Interviewer: A serine on one of the target's helices holds the backbone of a nanobody's CDR3 loop through hydrogen bonds. The target is a DUF2087 domain-containing protein from Actinomycetota.

Its sequence is: MSTKDLQVSDVLGRFLVNGRLVSMPAKHARRRIVLDHIAGSFEPGVRYPEAQVNEILRAFHDDYAALRRYLIDGEFLSREDGVYWRSGGTVV

The starting nanobody is: QVQLQESGGGLVQPGGSLRLSCAASGDVFSIILMGWYRQSPGKQRELVATISSGGVTNHVYSVKGRFTISRENAKNAWYLQMNSLKPEDTGVYYCHAPRRGRPSSWGQGTQVTVSS

Structure prediction before any mutation:
Amino acid sequence: MSTKDLQVSDVLGRFLVNGRLVSMPAKHARRRIVLDHIAGSFEPGVRYPEAQVNEILRAFHDDYAALRRYLIDGEFLSREDGVYWRSGGTVV
Amino acid sequence: QVQLQESGGGLVQPGGSLRLSCAASGDVFSIILMGWYRQSPGKQRELVATISSGGVTNHVYSVKGRFTISRENAKNAWYLQMNSLKPEDTGVYYCHAPRRGRPSSWGQGTQVTVSS
Repeated sequence: MSTKDLQVSDVLGRFLVNGRLVSMPAKHARRRIVLDHIAGSFEPGVRYPEAQVNEILRAFHDDYAALRRYLIDGEFLSREDGVYWRSGGTVV
Repeated sequence: QVQLQESGGGLVQPGGSLRLSCAASGDVFSIILMGWYRQSPGKQRELVATISSGGVTNHVYSVKGRFTISRENAKNAWYLQMNSLKPEDTGVYYCHAPRRGRPSSWGQGTQVTVSS
């Protein structure tokens, strides 16, 4: 396990409890780690209607609209005409 | 990993009914929600319906009132009841499971053909 993997694991352990986001990191680098993890639930090449995006994000936090905005602004997701797709983040 | 297996497809006349099943195995607790997609020849795979872990369902307008997605938690199984089938419903139907922090899982697909 690399030093970067240990850092990611530490950030996720602090900000995700039982798979749910308990608080959004204030520091940009930590926030991107959390958002990258959440973006992992969206498969590249799949088109998601907004309602499905909302239900996926609700699994992480009740304020799914805020998460959706963070993912769009961070360029993890893109949208057009109510349809979303994965456009950034780590692909494993 | 999560493995998904569809069943219940077939050939049916217009106006008929089919019930699709999707069985999940493996790391089923990572599943966020279940959905059905379909793909007609020459078209992109399109969403048909979803159901969340809390039982909230969504159906696309073209199938509303005709298709009903449901789940059976004890069996890790999901269903798509398809009534009043039309030729335009013809395609391969896939179950699809977004997962927490992991790529989605897809089934292999089951063919539905609606023809006279």

How do they meet?

Designer: Every structure and binding change here comes from a computer model judging predicted interfaces, not from measurement. Numbering is sequential along each chain, with no antibody scheme. That serine is target S41. Binder I32, L33 and P98 gather around target I56, while the nanobody's framework reaches target E43, V46 and Q52.

Interviewer: The first design has R100G and G101I in CDR3. R100 hydrogen-bonds to the target backbone at G19 and A59, and G101's backbone bonds to target S41. Is the predicted effect on affinity positive, negative, or null?

Designer: Strongly negative, with no reliable pose. Losing arginine's reach or crowding the glycine position could each be responsible.

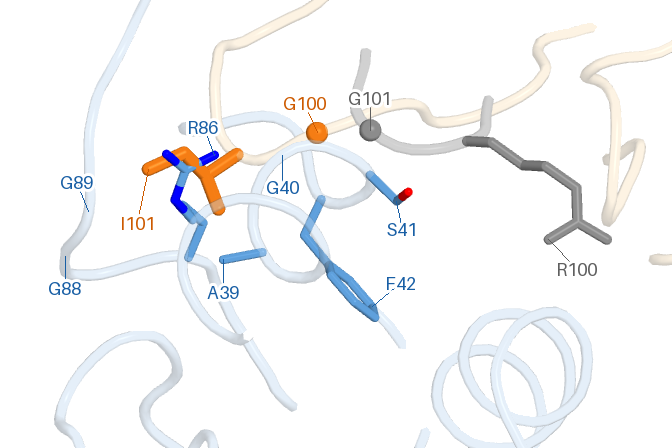
R100G and G101I overlaid on the earlier pose near target G40 and S41, with old side chains gray, new ones orange and target residues blue. Only one of the repeated predictions is pictured each time, with dashes for its possible hydrogen bonds; the text follows the consensus of the predictions, so the two can differ.

Interviewer: Next are P98D and R102K. P98 rests on target I56, and R102 grazes target G40 and S41. How is this design predicted to fare against the running best, still the start?

Designer: Far worse, and its placement is uncertain. A charged aspartate beside hydrophobic I56 is a plausible cost, though R102K may contribute.

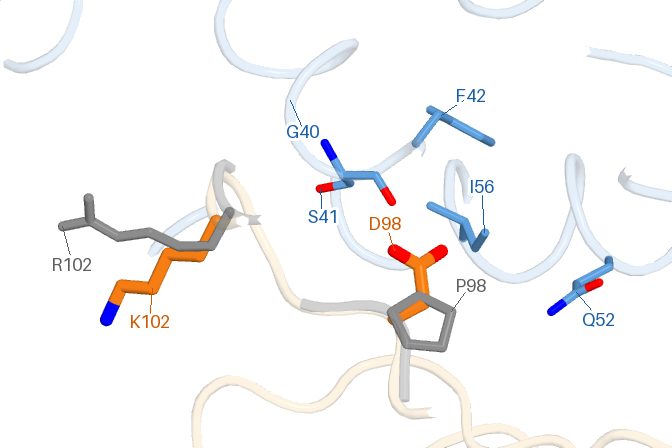
P98D and R102K on the earlier pose, near target G40, S41 and I56.

Interviewer: G101N and S104D alter the glycine at target S41 and a serine lying against target E43. In which direction do they push modelled binding?

Designer: Sharply downward, leaving no dependable structure. Aspartate may repel E43, and asparagine may not suit a turn built around glycine.

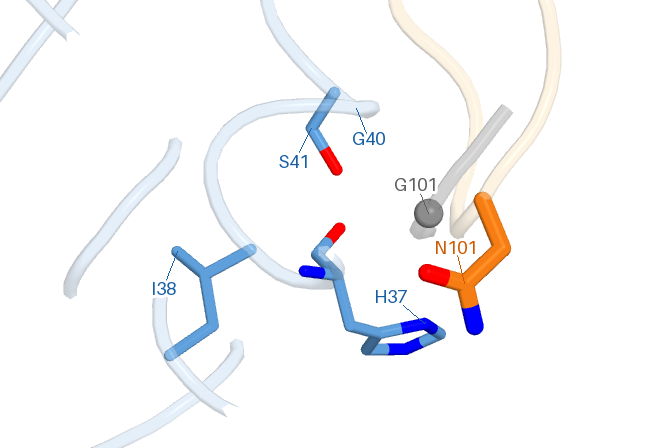
G101N on the earlier pose, near target H37, G40 and S41.

Interviewer: R99's backbone bonds to target S41, while R102 only brushes the target. What is the expected effect of R99K with R102N?

Designer: Strongly negative, with the pose unresolved. The old contacts don't explain so large a loss.

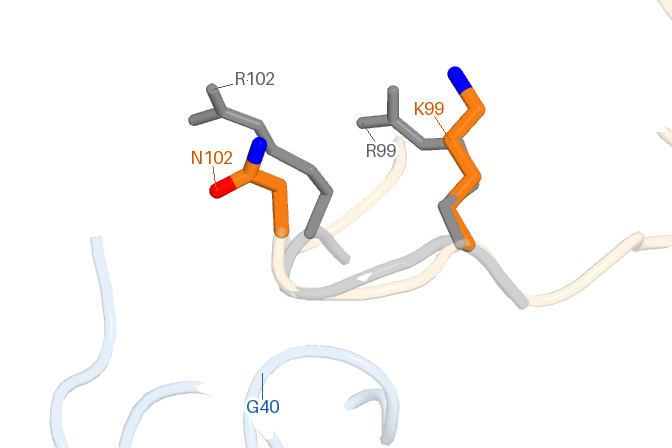
R99K and R102N with target G40.

Interviewer: M34I changes a CDR1 residue with no consistent target contact. How does that design fare in the prediction?

Designer: About equally, so M34 stays. I34 also lacks a steady contact, which may explain the tolerance, although neighboring L33 gains one with target E55.

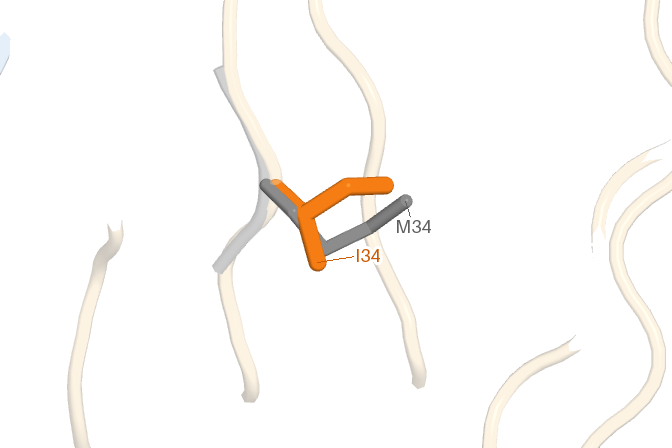
M34I, with no target residue close enough to draw.

Interviewer: N58R changes a CDR2 residue skimming target A51 and E55, and R100M replaces the arginine at target G19 and A59. Which way does predicted binding move?

Designer: Steeply downward, and no clear pose emerges. Methionine is long but cannot donate arginine's side-chain hydrogen bonds. That is a likely cost, though N58R is not ruled out.

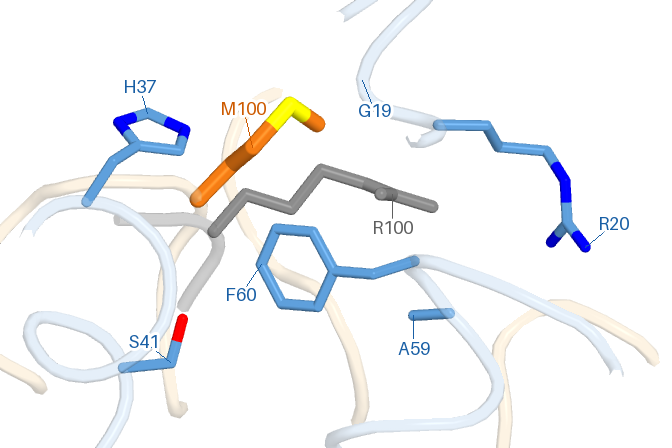
R100M near target G19, A59 and F60.

Interviewer: Now R99K, at the backbone contact with target S41, comes with S104R, beside target E43. Is the computed effect positive, negative, or null?

Designer: Negative. Arginine might seem a natural partner for glutamate, but there is no trustworthy pose to support a salt bridge, and R99K clouds the comparison.

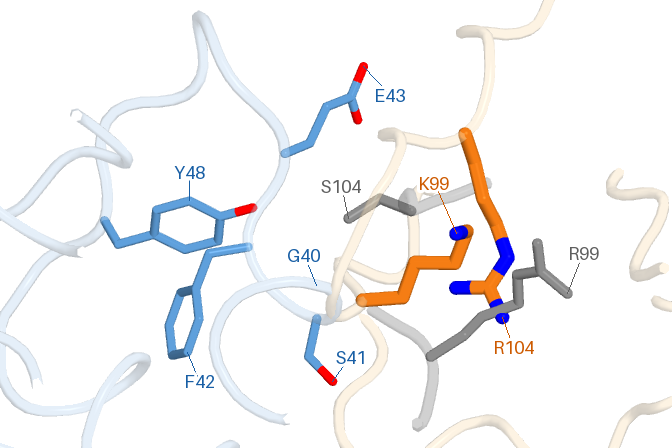
S104R and R99K on the earlier pose, near target S41, E43 and Y48.

Interviewer: S104G alone removes the side chain lying against target E43. How is it expected to fare?

Designer: Worse, without a settled pose. Glycine may give up useful contact or loosen the loop. The start remains the running best.

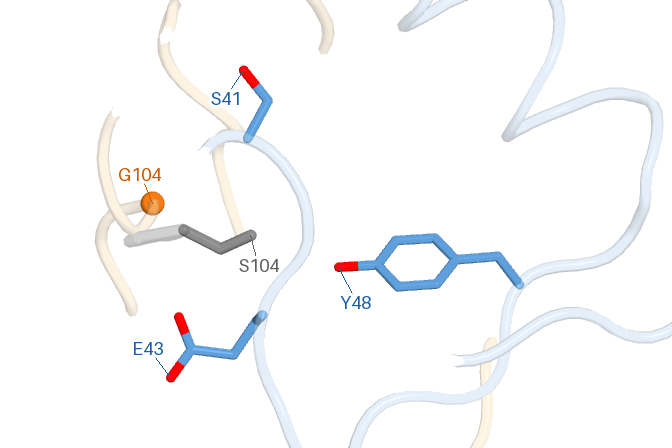
S104G near target S41, E43 and Y48.

Interviewer: P98S and R99W replace the proline on target I56 and the arginine whose backbone holds target S41. Where do they push predicted binding?

Designer: Far downward, with no convincing placement. Polar serine may suit I56 poorly, and bulky tryptophan may disturb the loop.

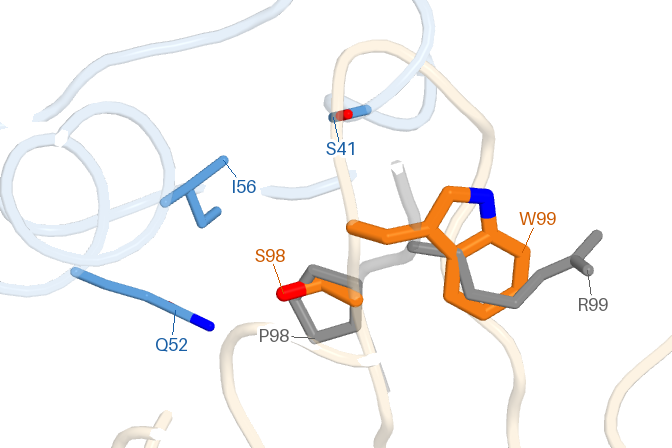
P98S and R99W on the earlier pose, near target S41, Q52 and I56.

Interviewer: Another design pairs P98A, at target I56, with S104G, beside target E43. What is the predicted effect on affinity?

Designer: Positive, and both substitutions enter the running best. A98 still meets I56, and G104's backbone bonds to E43. Binder R100 adds contact with target F60, and T50 replaces Y37 as the binder's hydrogen-bond partner for target Q52. Since S104G alone loses ground, P98A appears responsible, perhaps by freeing a backbone that proline constrains while staying nonpolar.

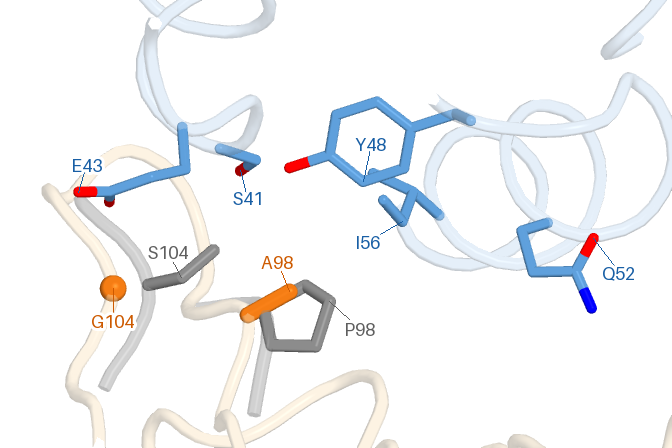
P98A and S104G near target S41, E43 and I56.

Interviewer: V56G changes a CDR2 valine resting on target E55, and P103S a proline that grazes target G40 and E43. How does the modelled design fare against the new running best?

Designer: Worse. Binder G56 has no lasting target contact, S103 only skims G40, and binder T50 loses its hydrogen bond to target Q52. The missing valine packing may matter, but the two substitutions can't be separated.

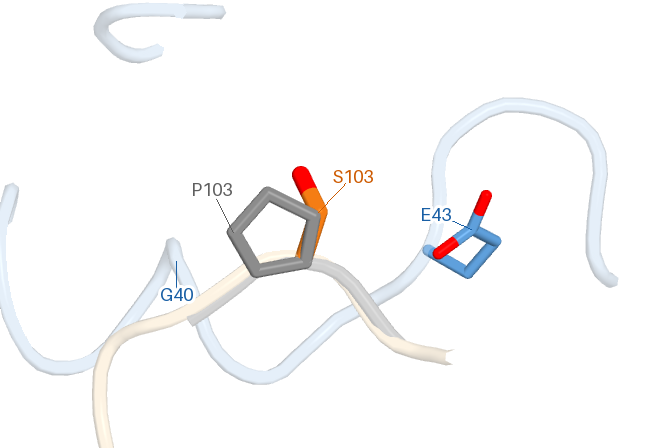
P103S near target G40 and E43.

Interviewer: In CDR1, L33 sits against target Q52 and I56. In which direction does L33W push computed binding?

Designer: Sharply downward, and the pose becomes unreliable. Tryptophan is probably too large for the space leucine fills against this helix.

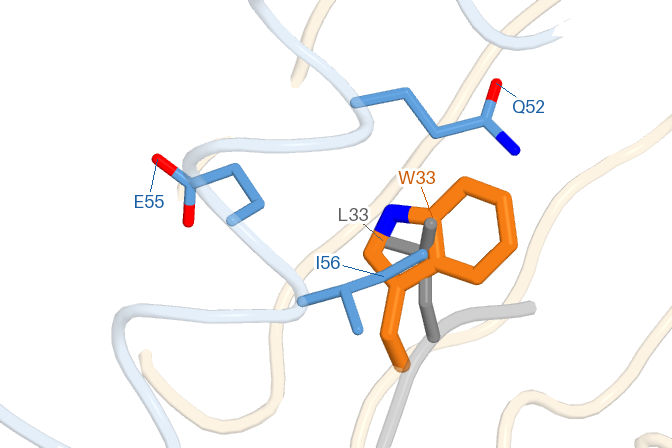
L33W near target Q52, E55 and I56.

Interviewer: Binder I32 lies on target I56 and A59, and R100 reaches target G19, A59 and F60. Is the expected effect of I32S with R100K positive, negative, or null?

Designer: Strongly negative, with no dependable pose. Serine gives up hydrophobic surface, while lysine keeps the charge but lacks arginine's broad, forked hydrogen-bonding group. Either could account for the loss.

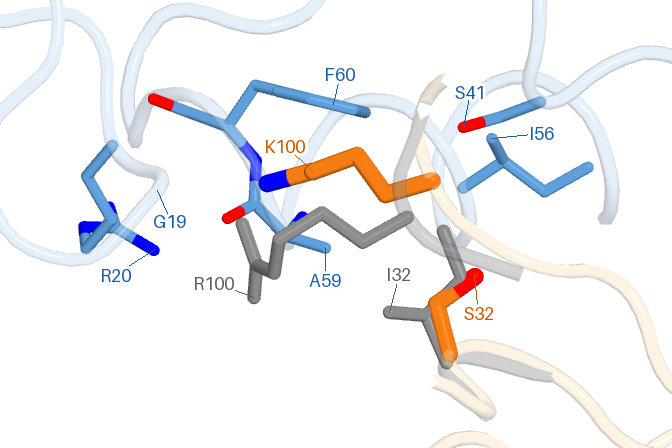
R100K and I32S on the earlier pose, near target G19, I56, A59 and F60.

Interviewer: Binder T50 hydrogen-bonds to target Q52, and G104's backbone to target E43. How are T50I and G104Q predicted to fare?

Designer: Far worse, with the placement in doubt. Isoleucine has no hydroxyl to offer Q52, and glutamine may be too long beside E43.

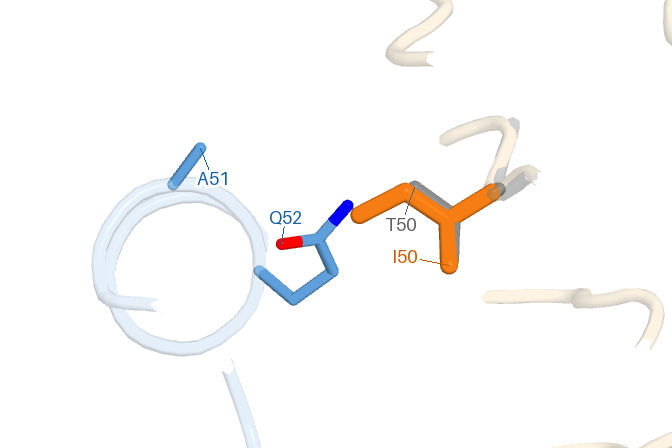
T50I on the earlier pose, near target A51 and Q52.

Interviewer: I32L reshapes the side chain on target I56 and A59, and G101F replaces the glycine bonded to target S41. Which way does modelled binding go?

Designer: Steeply downward, without a clear pose. Designs with isoleucine, asparagine or phenylalanine at 101 all drop, suggesting little room there, though each carries a second substitution.

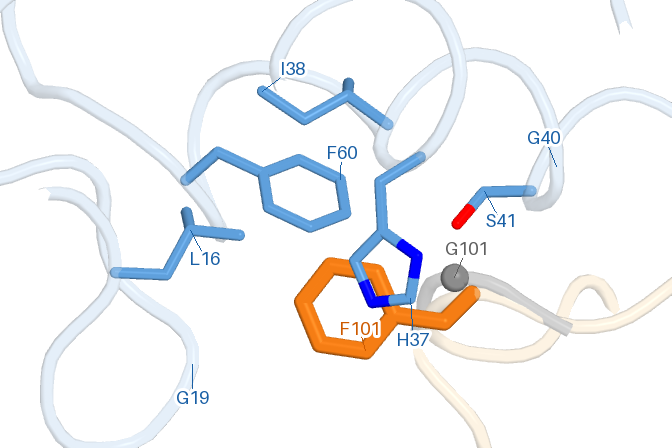
G101F near target H37, S41 and F60.

Interviewer: Binder N58 lightly brushes target A51, Q52 and E55. What is the computed effect of N58G?

Designer: Roughly null, so N58 stays. G58 just grazes Q52, and the asparagine side chain seems to contribute little.

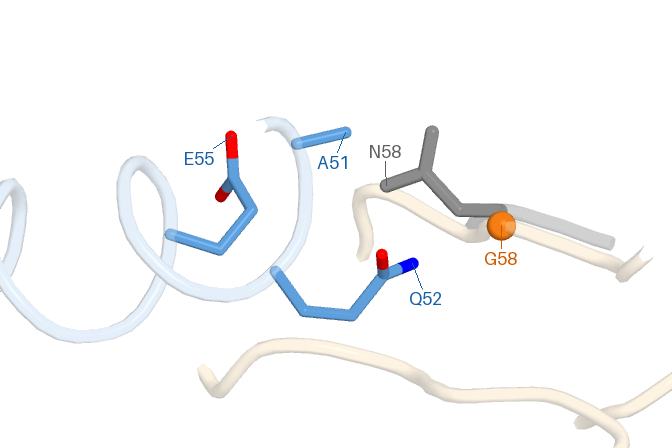
N58G near target A51, Q52 and E55.

Interviewer: G104S puts serine back where glycine's backbone bonds to target E43. How is it expected to fare against the running best?

Designer: Better, and it is carried forward alongside A98. S104 hydrogen-bonds to E43. Binder L33 gains contact with target E55, Y37 takes back the bond to target Q52 from T50, and W106 loses contact with target V46. Serine comes out ahead of glycine with either proline or alanine at 98, probably because a small hydroxyl group suits the glutamate.

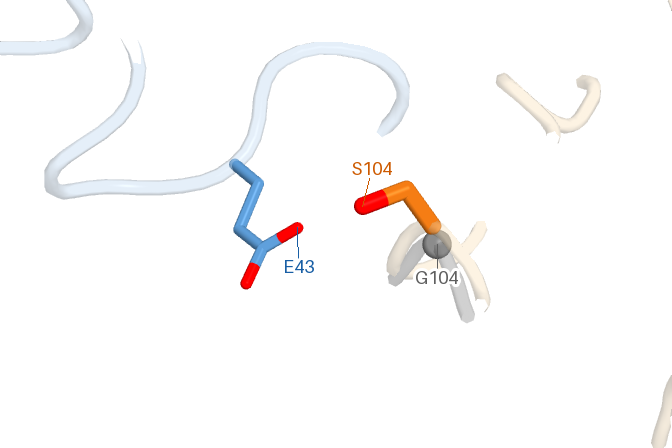
G104S beside target E43.

Interviewer: F29S changes a CDR1 residue with no regular target contact, and A98V the alanine on target I56. In which direction do they push predicted binding?

Designer: Upward, and both join the running best. V98 touches target S41 as well as I56, S29 still has no regular contact, and binder L33 lets go of target E55. Valine may fill the space more fully, but an indirect contribution from F29S can't be excluded.

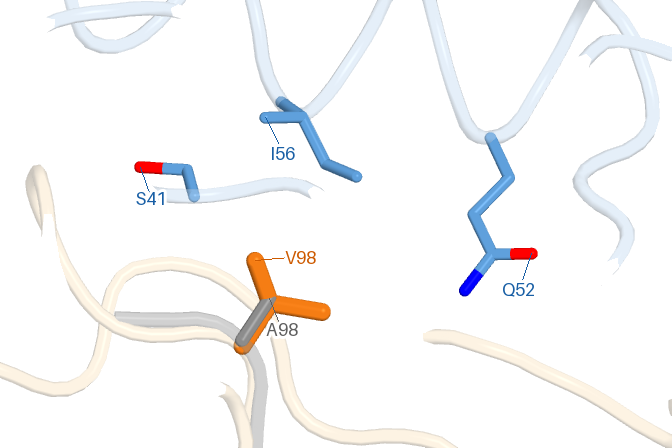
A98V near target S41, Q52 and I56.

Interviewer: Binder R100 bonds to the target backbone at G19 and A59 and leans on target F60. Is the predicted effect of R100P positive, negative, or null?

Designer: Strongly negative, and no reliable pose remains. Proline cannot make those hydrogen bonds and may distort the backbone between the two residues holding target S41. With only one substitution, this loss traces to position 100.

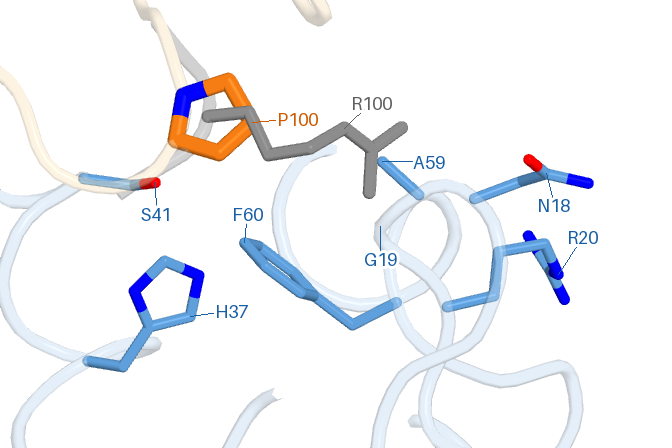
R100P on the earlier pose, near target G19, S41, A59 and F60.

Interviewer: Which design is best overall?

Designer: The one differing from the start by F29S and P98V. It is predicted to bind far better than the start, with a confidently modelled interface.

Its sequence is: QVQLQESGGGLVQPGGSLRLSCAASGDVSSIILMGWYRQSPGKQRELVATISSGGVTNHVYSVKGRFTISRENAKNAWYLQMNSLKPEDTGVYYCHAVRRGRPSSWGQGTQVTVSS

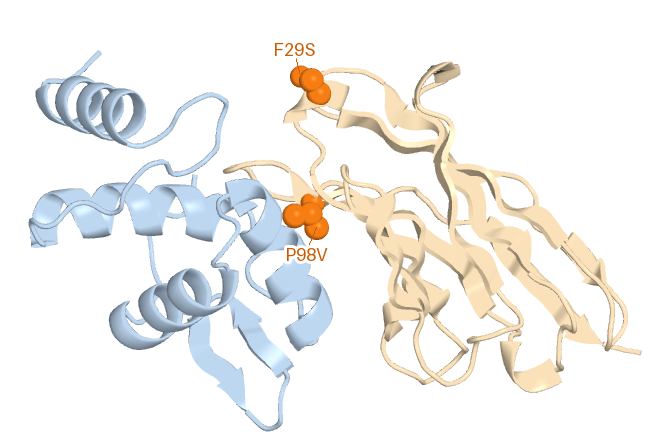
The whole final complex, with the target pale blue, the binder pale orange and the side chains from F29S and P98V as orange spheres.

Interviewer: So what does this target want from a binder?

Designer: The predictions favor moderately sized hydrophobic side chains around target I56: isoleucine at binder position 32, leucine at 33, and valine or alanine at 98. They favor arginine at 100 to bridge the target backbone at G19 and A59, flanked by R99 and G101, whose backbones hold target S41. Binder S104 and W106 supply hydrogen bonds to target E43, and Y37 supplies one to target Q52. Binder L47, T50 and V56 add packing against target P49, Q52 and E55, respectively.

Binder positions 34 and 58 tolerate isoleucine and glycine, respectively. The predictions argue against tryptophan at 33, proline at 100 and glycine at 104. Less certainly, because those substitutions come in pairs, they also disfavor polar residues at 98, other replacements for R100, any side chain at 101, and large or charged residues at 104.